Biochemist: The target is an AbiEi antitoxin, a bacterial transcriptional regulator from a type IV toxin-antitoxin system. Its largely helical site mixes leucines with charged side chains of both signs. How does a nanobody cover the greasy parts without stranding a charge?

The target sequence: MKQLQETGRLKKLSRGLYYVPRQSAYGALPPDDRKLVAAFLRDDNFLLLSPASYNTLELGGTQLYNRTVVYNHKRHGRFTFGNRTFDFRMKPRFPRRLSHEFLIVDLLNNLDELAEEHEDLLRNAQLKAPTLDRRKLMQAASNFGTVATKQLVKKWLDV

The starting nanobody: QVQLVESGGGLVQAGGSLRLSCAASGSISDILLQGWYRQAPGKQRELVATIILGNSIYYADSVKGRFTISRDNAKNTVYLQMNSLKPEDTAVYYCRHLLLEGKPLNAYWGQGTQVTVSS

Here is the predicted structure of the unmutated complex.
Amino acid sequence: MKQLQETGRLKKLSRGLYYVPRQSAYGALPPDDRKLVAAFLRDDNFLLLSPASYNTLELGGTQLYNRTVVYNHKRHGRFTFGNRTFDFRMKPRFPRRLSHEFLIVDLLNNLDELAEEHEDLLRNAQLKAPTLDRRKLMQAASNFGTVATKQLVKKWLDV
Amino acid sequence: QVQLVESGGGLVQAGGSLRLSCAASGSISDILLQGWYRQAPGKQRELVATIILGNSIYYADSVKGRFTISRDNAKNTVYLQMNSLKPEDTAVYYCRHLLLEGKPLNAYWGQGTQVTVSS
């Protein structure tokens, strides 16, 4: 381990976390975020939400989070690996993969974390909700929404 | 129609406290957002604090730790407790409600209440 680290064949990201850098014409390449998180948690059961994930909703905000969020069952807190910072959030439940339906529900659950004007975001989310799959959106709200988020989604979908 | 009436503003010395109230009346449906905005002379109106979906609370960085928003559902009233007031808190404070109804969502402002913090 230490000998390989000193020769540059194995790079340390944090205590107990290592990867083998790939080489390119421009130097070593950084590891895949999913691989880093899986190695840190020693667990494949997590959900990765990048800042770009919420931008796919096209709600008019530039960036709803400024960090990559990791829903998981093992760690809570902010951790930095190399030049990348991750916000680990320990949650009892989260979906296996992202969807626009889940992202709407997650946005509504976490409105207090937004730095932007909330009213325009809420209006745009109201307009977005009926363009999504109704059944999937109701299911996401039921499985992952707070009480208030469930009520809001039902109201926006006229149920 | 919803009407919002603010009260509790006034003149206070720096370091002092004030409690603003916003009473809502009229045809009130389920409320999505209740909050306080302020506007100082020559500046744009800015968000101070909100309660969203009845339980998510946001504070602007400039007031965090000094101001507390709360509500009394039985009185249809939202409060802003302002402690450790500074001259830069001088502004007209406006109550804001956003309802769950409407496309776009129905929104209401109060008339505003003046807060003046002397140095």
């Amino acid at each position: 381990m230490k000998q390989l680290q000193e020769t540059g064949r194995l790079k340390k990201l944090s205590r107990g976390l290592y990867y083998v850098p790939r080489q390119s014409a421009y130097g070593a390449l950084p590891p895949d975020d999913r691989k880093l998180v899986a190695a840190f948690l020693r667990d494949d059961n997590f959900l990765l939400l990048s800042p770009a994930s919420y931008n796919t909703l096209e709600l008019g905000g530039t960036q709803l989070y400024n960090r990559t969020v990791v829903y998981n069952h093992k760690r809570h807190g902010r951790f930095t690996f190399g030049n990348r910072t991750f916000d680990f959030r320990m949650k009892p439940r989260f979906p296996r993969r992202l969807s626009h339906e889940f992202l709407i529900v997650d946005l509504l659950n976490n409105l207090d974390e937004l730095a932007e004007e909330h009213e325009d975001l809420l209006r745009n989310a109201q307009l977005k909700a009926p363009t999504l799959d109704r059944r999937k959106l109701m299911q996401a709200a039921s499985n992952f929404g707070t009480v208030a988020t469930k009520q809001l989604v039902k109201k926006w979908l006229d149920v | 129609q919803v009407q919002l009436v603010e009260s509790g503003g006034g003149l206070v010395q720096a370091g002092g406290s004030l409690r603003l109230s916003c009473a809502a009346s009229g045809s009130i449906s389920d409320i999505l957002l209740q909050g306080w905005y302020r506007q100082a002379p020559g500046k744009q109106r800015e968000l101070v604090a909100t309660i969203i979906l009845g339980n998510s609370i946001y504070y602007a960085d400039s007031v965090k730790g000094r101001f507390t928003i709360s509500r009394d559902n039985a009185k249809n009233t939202v409060y802003l407790q302002m402690n450790s007031l500074k001259p830069e808190d001088t502004a007209v404070y406006y109550c804001r409600h956003l309802l769950l109804e409407g496309k776009p969502l129905n929104a209401y402002w109060g008339q505003g209440t003046q807060v003046t913090v002397s140095s």

Structural biologist: Every structure and binding effect here is computed, not measured. Numbering runs sequentially along each chain. Mutations are in the nanobody, and each trial is compared with the incumbent, the best design so far.

Biochemist: What does Leu98→Glu/Gly102→Glu do?

Structural biologist: It is predicted to bind far more weakly, with no reliable pose. In the incumbent's CDR3, Leu98 lies against target Glu119, and Gly102's backbone hydrogen-bonds to target Gln126. An acid beside Glu119 could be repelled, but this trial cannot separate the mutations.

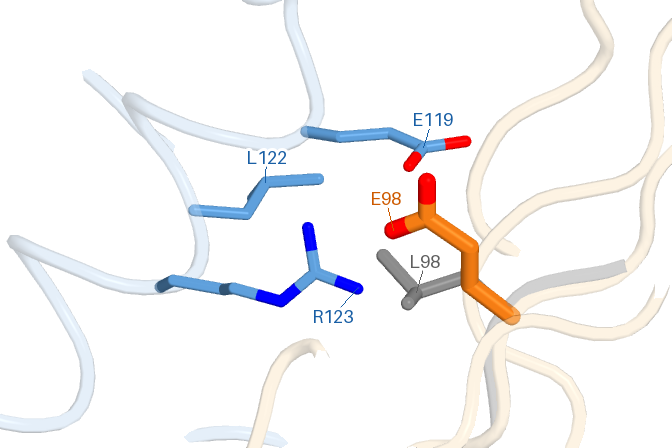
Leu98→Glu overlaid on the earlier pose near target Glu119, Leu122 and Arg123, with the old side chain gray, the new orange and target residues blue. Here and below, any dashes link polar atoms that lie close in one sampled model; the discussion ignores those that don't recur across predictions.

Biochemist: And Leu32→Phe/Leu53→Ile?

Structural biologist: The modelled interaction gets much weaker, leaving the placement uncertain. Leu32 in CDR1 touches target Leu122 and Leu152, while Leu53 in CDR2 touches target Ala148 and Leu152. Both replacements remain hydrophobic, so shape may be the problem at either position.

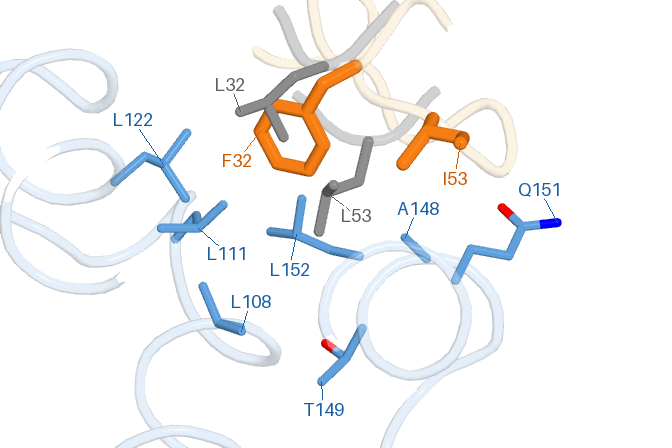
Leu32→Phe/Leu53→Ile with target residues including Leu122, Ala148 and Leu152.

Biochemist: What about Asp30→Asn in CDR1?

Structural biologist: It is computed to be strongly unfavorable. Asp30 forms a salt bridge with target Lys155, and the variant has no dependable pose. Asparagine is similar in size but neutral, suggesting that the charge matters.

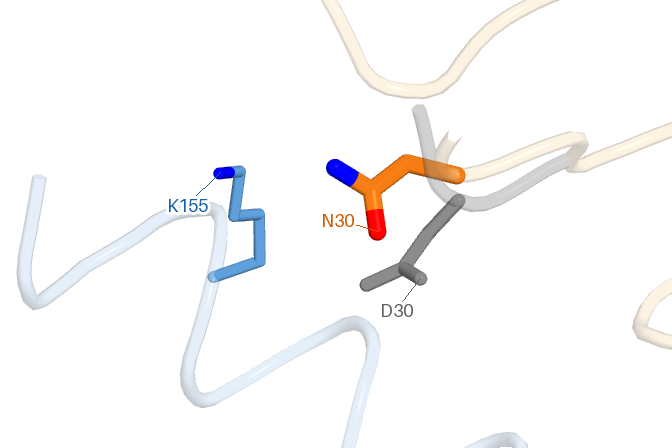
Asp30→Asn with target Lys155.

Biochemist: How does Thr50→Gly/Arg96→Lys fare?

Structural biologist: Predicted binding is far weaker, without a settled pose. Thr50 in CDR2 only grazes target His118, whereas Arg96 in CDR3 makes a salt bridge with target Glu119, near the like-charged target Arg123. Lysine has less reach and glycine may loosen the backbone; either could be responsible.

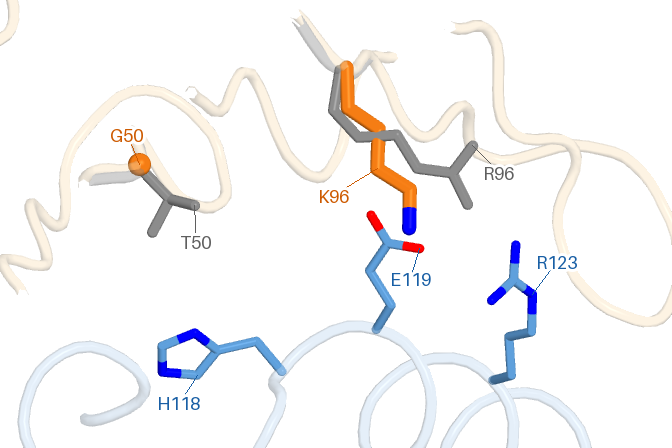
Thr50→Gly/Arg96→Lys overlaid on the earlier pose, with target His118, Glu119 and Arg123.

Biochemist: And Leu53→Tyr?

Structural biologist: The modelled interaction is essentially unchanged, so the incumbent stays. The ring keeps contact with target Leu152 and trades Ala148 for Gln151. There seems to be room for a larger side chain, but no reward.

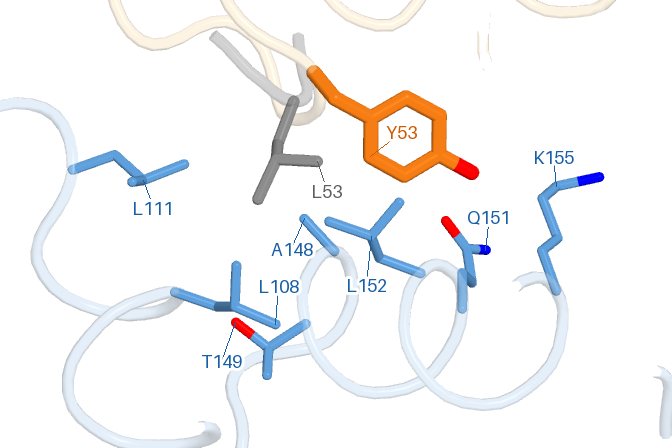
Leu53→Tyr with target residues including Ala148, Gln151 and Leu152.

Biochemist: What happens with Leu53→Ala/Ser56→Thr?

Structural biologist: That pair is computed to be very unfavorable, and no clear pose emerges. Alanine removes most of the side chain that covers target Ala148 and Leu152. Ser56, also in CDR2, merely brushes target Asp112. Lost hydrophobic bulk is a plausible cause, though unproven.

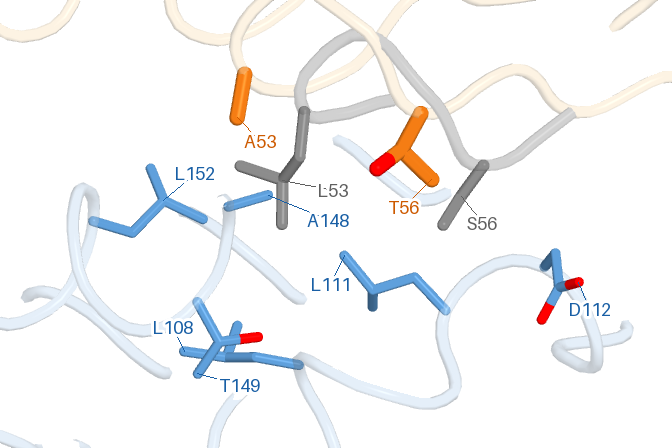
Leu53→Ala/Ser56→Thr with target residues including Asp112, Ala148 and Leu152.

Biochemist: And Ser56→Thr alone?

Structural biologist: Predicted binding stays about level, and the mutation is not kept. Threonine sits more closely against target Asp112, while the nanobody's Leu100 loses contact with target Leu152. This points to Ala53 as the previous trial's liability.

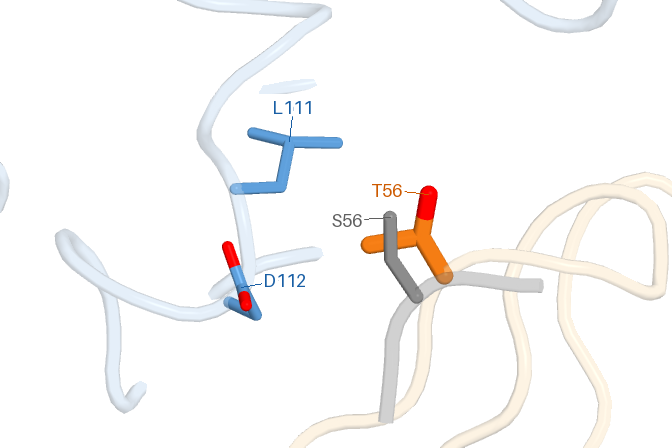
Ser56→Thr with target Leu111 and Asp112.

Biochemist: What of Tyr58→Ser/Arg96→Lys?

Structural biologist: The modelled interaction weakens sharply, with no trustworthy pose. Serine removes the CDR2 ring resting on target His118, and lysine again alters the partner of target Glu119. Both pairs containing Lys96 fare badly, which makes it suspect without isolating it.

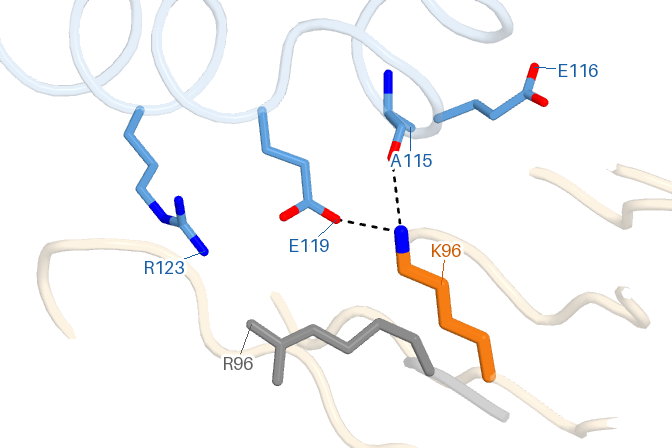
Arg96→Lys with target Ala115, Glu116, Glu119 and Arg123.

Biochemist: How about Leu98→Lys?

Structural biologist: It is predicted to bind much more weakly, and its position on the target is unresolved. Leucine's neighbor, target Glu119, might seem to invite a positive charge, but target Arg123 and the nanobody's Arg96 are nearby. The spot probably suits a nonpolar side chain.

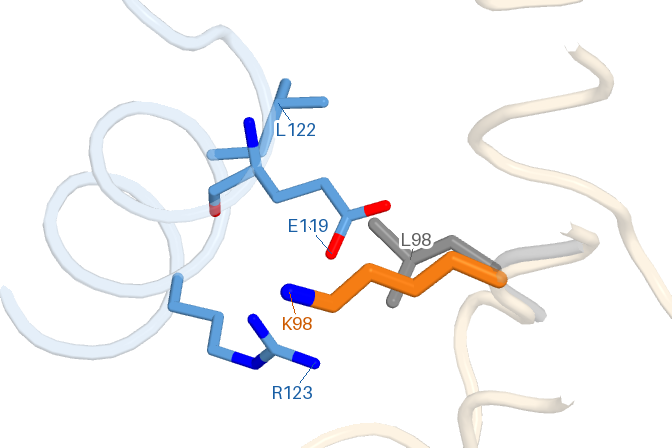
Leu98→Lys overlaid on the earlier pose, with target Glu119, Leu122 and Arg123.

Biochemist: And Gly102→Glu by itself?

Structural biologist: This is computed to be favorable and becomes the incumbent. Glu102 only skims target Gln126, giving up glycine's backbone hydrogen bond. Elsewhere, the nanobody's Asp30 presses closer to target Lys155, and its Leu33 meets target His118 and Glu119, although Leu32 leaves target Leu122 and Leu53 leaves target Ala148. The benefit may therefore come from a shift in seating. It also implicates Glu98 in the first trial.

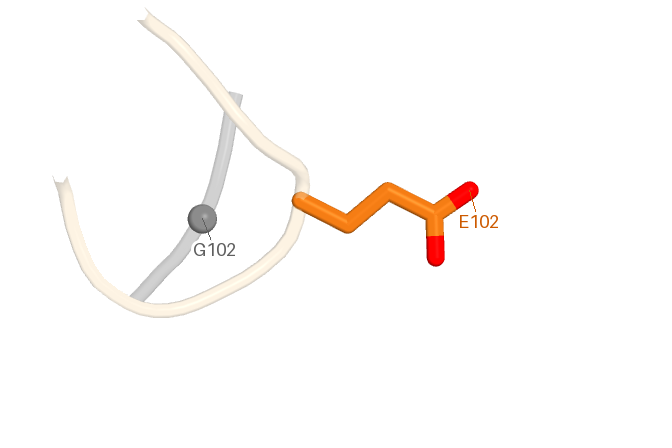
Gly102→Glu, with no target residue close enough to be drawn.

Biochemist: What does Leu105→Gln in CDR3 do?

Structural biologist: Predicted binding becomes far weaker, with no convincing pose. Leu105 lies across target Leu122, Arg123 and Gln126. In this loop, a polar amide apparently cannot make up for that packing.

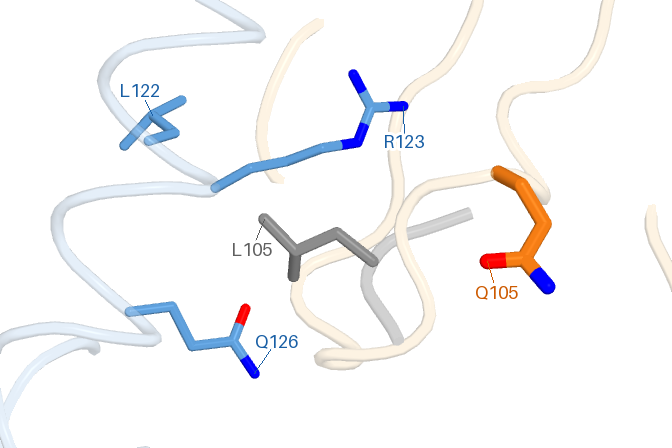
Leu105→Gln overlaid on the earlier pose, with target Leu122, Arg123 and Gln126.

Biochemist: And Leu105→Tyr?

Structural biologist: It is computed to be unfavorable, though less severely. Tyrosine keeps leucine's contacts and adds hydrogen bonds to target Gln126 and Trp156, while the nanobody's Leu98 loses touch with target Leu122. The contacts alone do not clearly explain the decline.

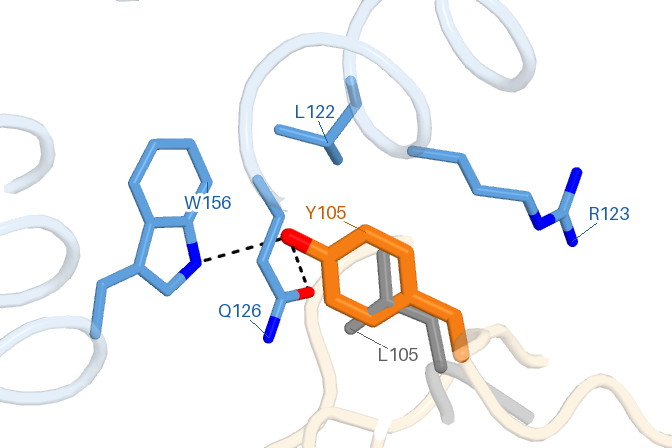
Leu105→Tyr with target Leu122, Arg123, Gln126 and Trp156.

Biochemist: What about Asn55→Gln in CDR2?

Structural biologist: The variant is predicted to bind more tightly and takes over as incumbent. Asparagine hardly reaches target Ala148, while glutamine rests against it. The extra methylene probably lets the same amide chemistry span the gap.

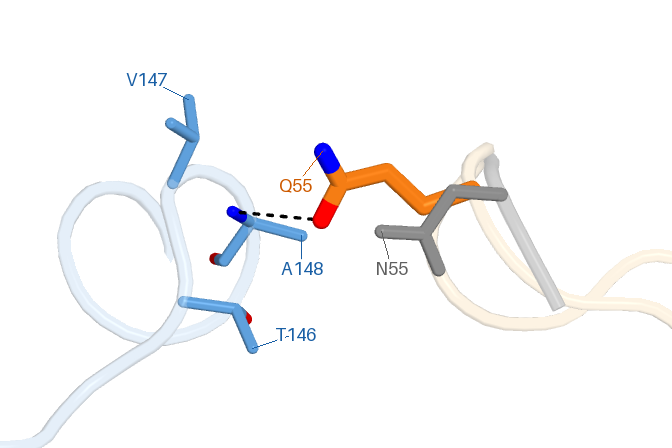
Asn55→Gln with target Thr146, Val147 and Ala148.

Biochemist: And Leu33→Ile/Leu105→Gln?

Structural biologist: The modelled interaction gets much weaker, and the pose is indeterminate. Leu33 in CDR1 covers target His118, Glu119 and Leu122. Leu105 retains its packing in the incumbent, plus a backbone hydrogen bond to target Arg123. Isoleucine's branching might fit poorly, but Gln105 could account for the loss.

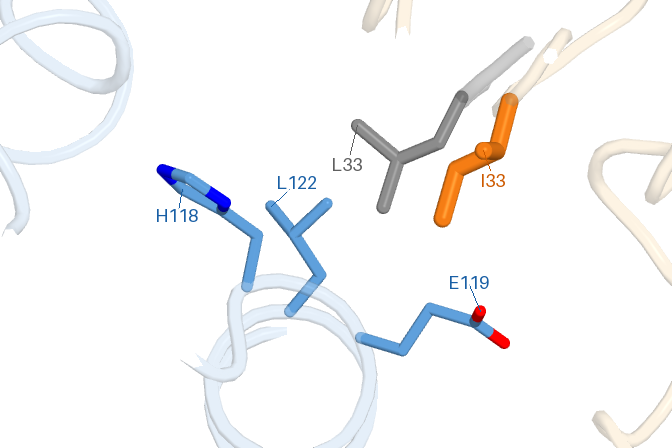
Leu33→Ile with target His118, Glu119 and Leu122.

Biochemist: Then Leu105→Gln alone on this incumbent?

Structural biologist: Again it is computed to be strongly unfavorable, with no firm pose to replace leucine's contacts along target Leu122, Arg123 and Gln126. Gln55 does not rescue it, and the effect of Ile33 remains unknown.

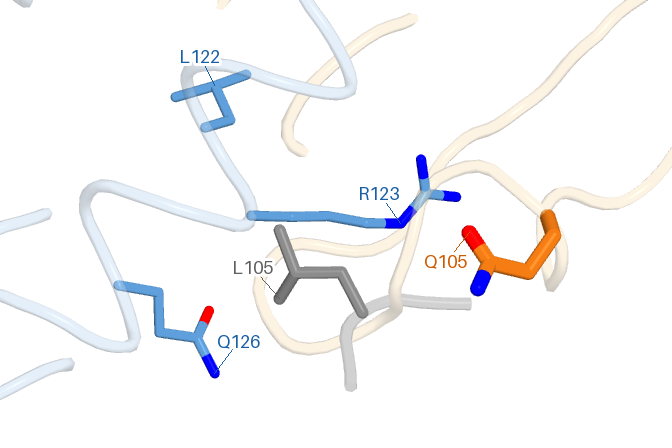
Leu105→Gln overlaid on the earlier pose, beside target Leu122, Arg123 and Gln126.

Biochemist: And Pro104→Glu/Leu105→Gln?

Structural biologist: The modelled interaction gets stronger, making this the incumbent. Position 104 has no persistent target contact before or after. Gln105, however, lies against target Leu122 and Arg123 and hydrogen-bonds to their backbone and to target Gln126. The nanobody's Lys103 exchanges packing against Gln126 for a backbone hydrogen bond, and gains a salt bridge with target Asp158. Its Gln55 bonds to the backbone of target Leu108, while Leu98 and Leu100 lose target Leu122 and Leu152, respectively.

Only Glu104 distinguishes this from the previous trial, so removing proline may free the loop to position glutamine. Glu104 is never tested alone.

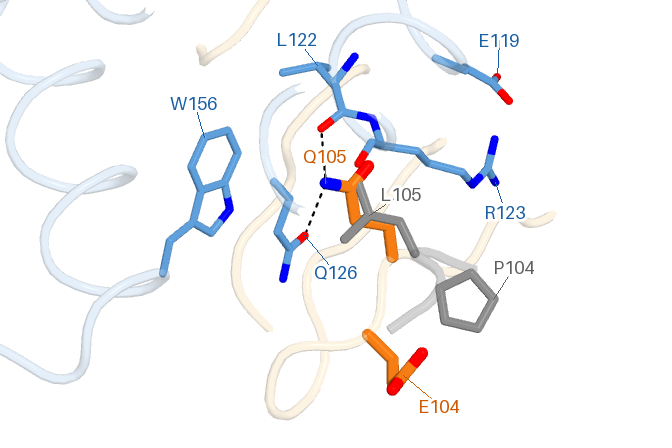
Pro104→Glu/Leu105→Gln with target residues including Leu122, Arg123 and Gln126.

Biochemist: Which design is best overall?

Structural biologist: This one, carrying Asn55→Gln/Gly102→Glu/Pro104→Glu/Leu105→Gln. It is predicted to bind far more tightly than the start, with a confidently modelled interface.

Its sequence: QVQLVESGGGLVQAGGSLRLSCAASGSISDILLQGWYRQAPGKQRELVATIILGQSIYYADSVKGRFTISRDNAKNTVYLQMNSLKPEDTAVYYCRHLLLEEKEQNAYWGQGTQVTVSS

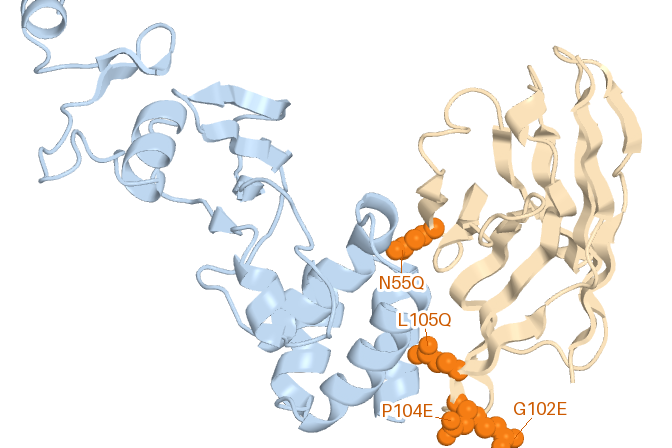
The final complex, with the target pale blue, the nanobody pale orange and side chains differing from the start as orange spheres.

Biochemist: So what does this target want from a binder?

Structural biologist: The predictions favor a hydrophobic center, with nanobody Leu32 and a bulky residue at 53 on target Leu152, and Leu33, Ile52 and Tyr58 around target His118. They favor matched charges alongside: nanobody Asp30, Arg96 and Lys103 facing target Lys155, Glu119 and Asp158, respectively. Several of these positions are never varied alone, so their exact needs are less certain.

Glutamine at 55 is favored, reaching target Leu108, Thr146 and Ala148, as is glutamate at 102, probably indirectly. Glutamine at 105 is favored with Glu104, but not beside Pro104, where leucine also beats tyrosine. The predictions argue against neutralizing Asp30, putting a charge at 98 or shrinking residue 53, and against assuming that extra hydrogen bonds make a better design.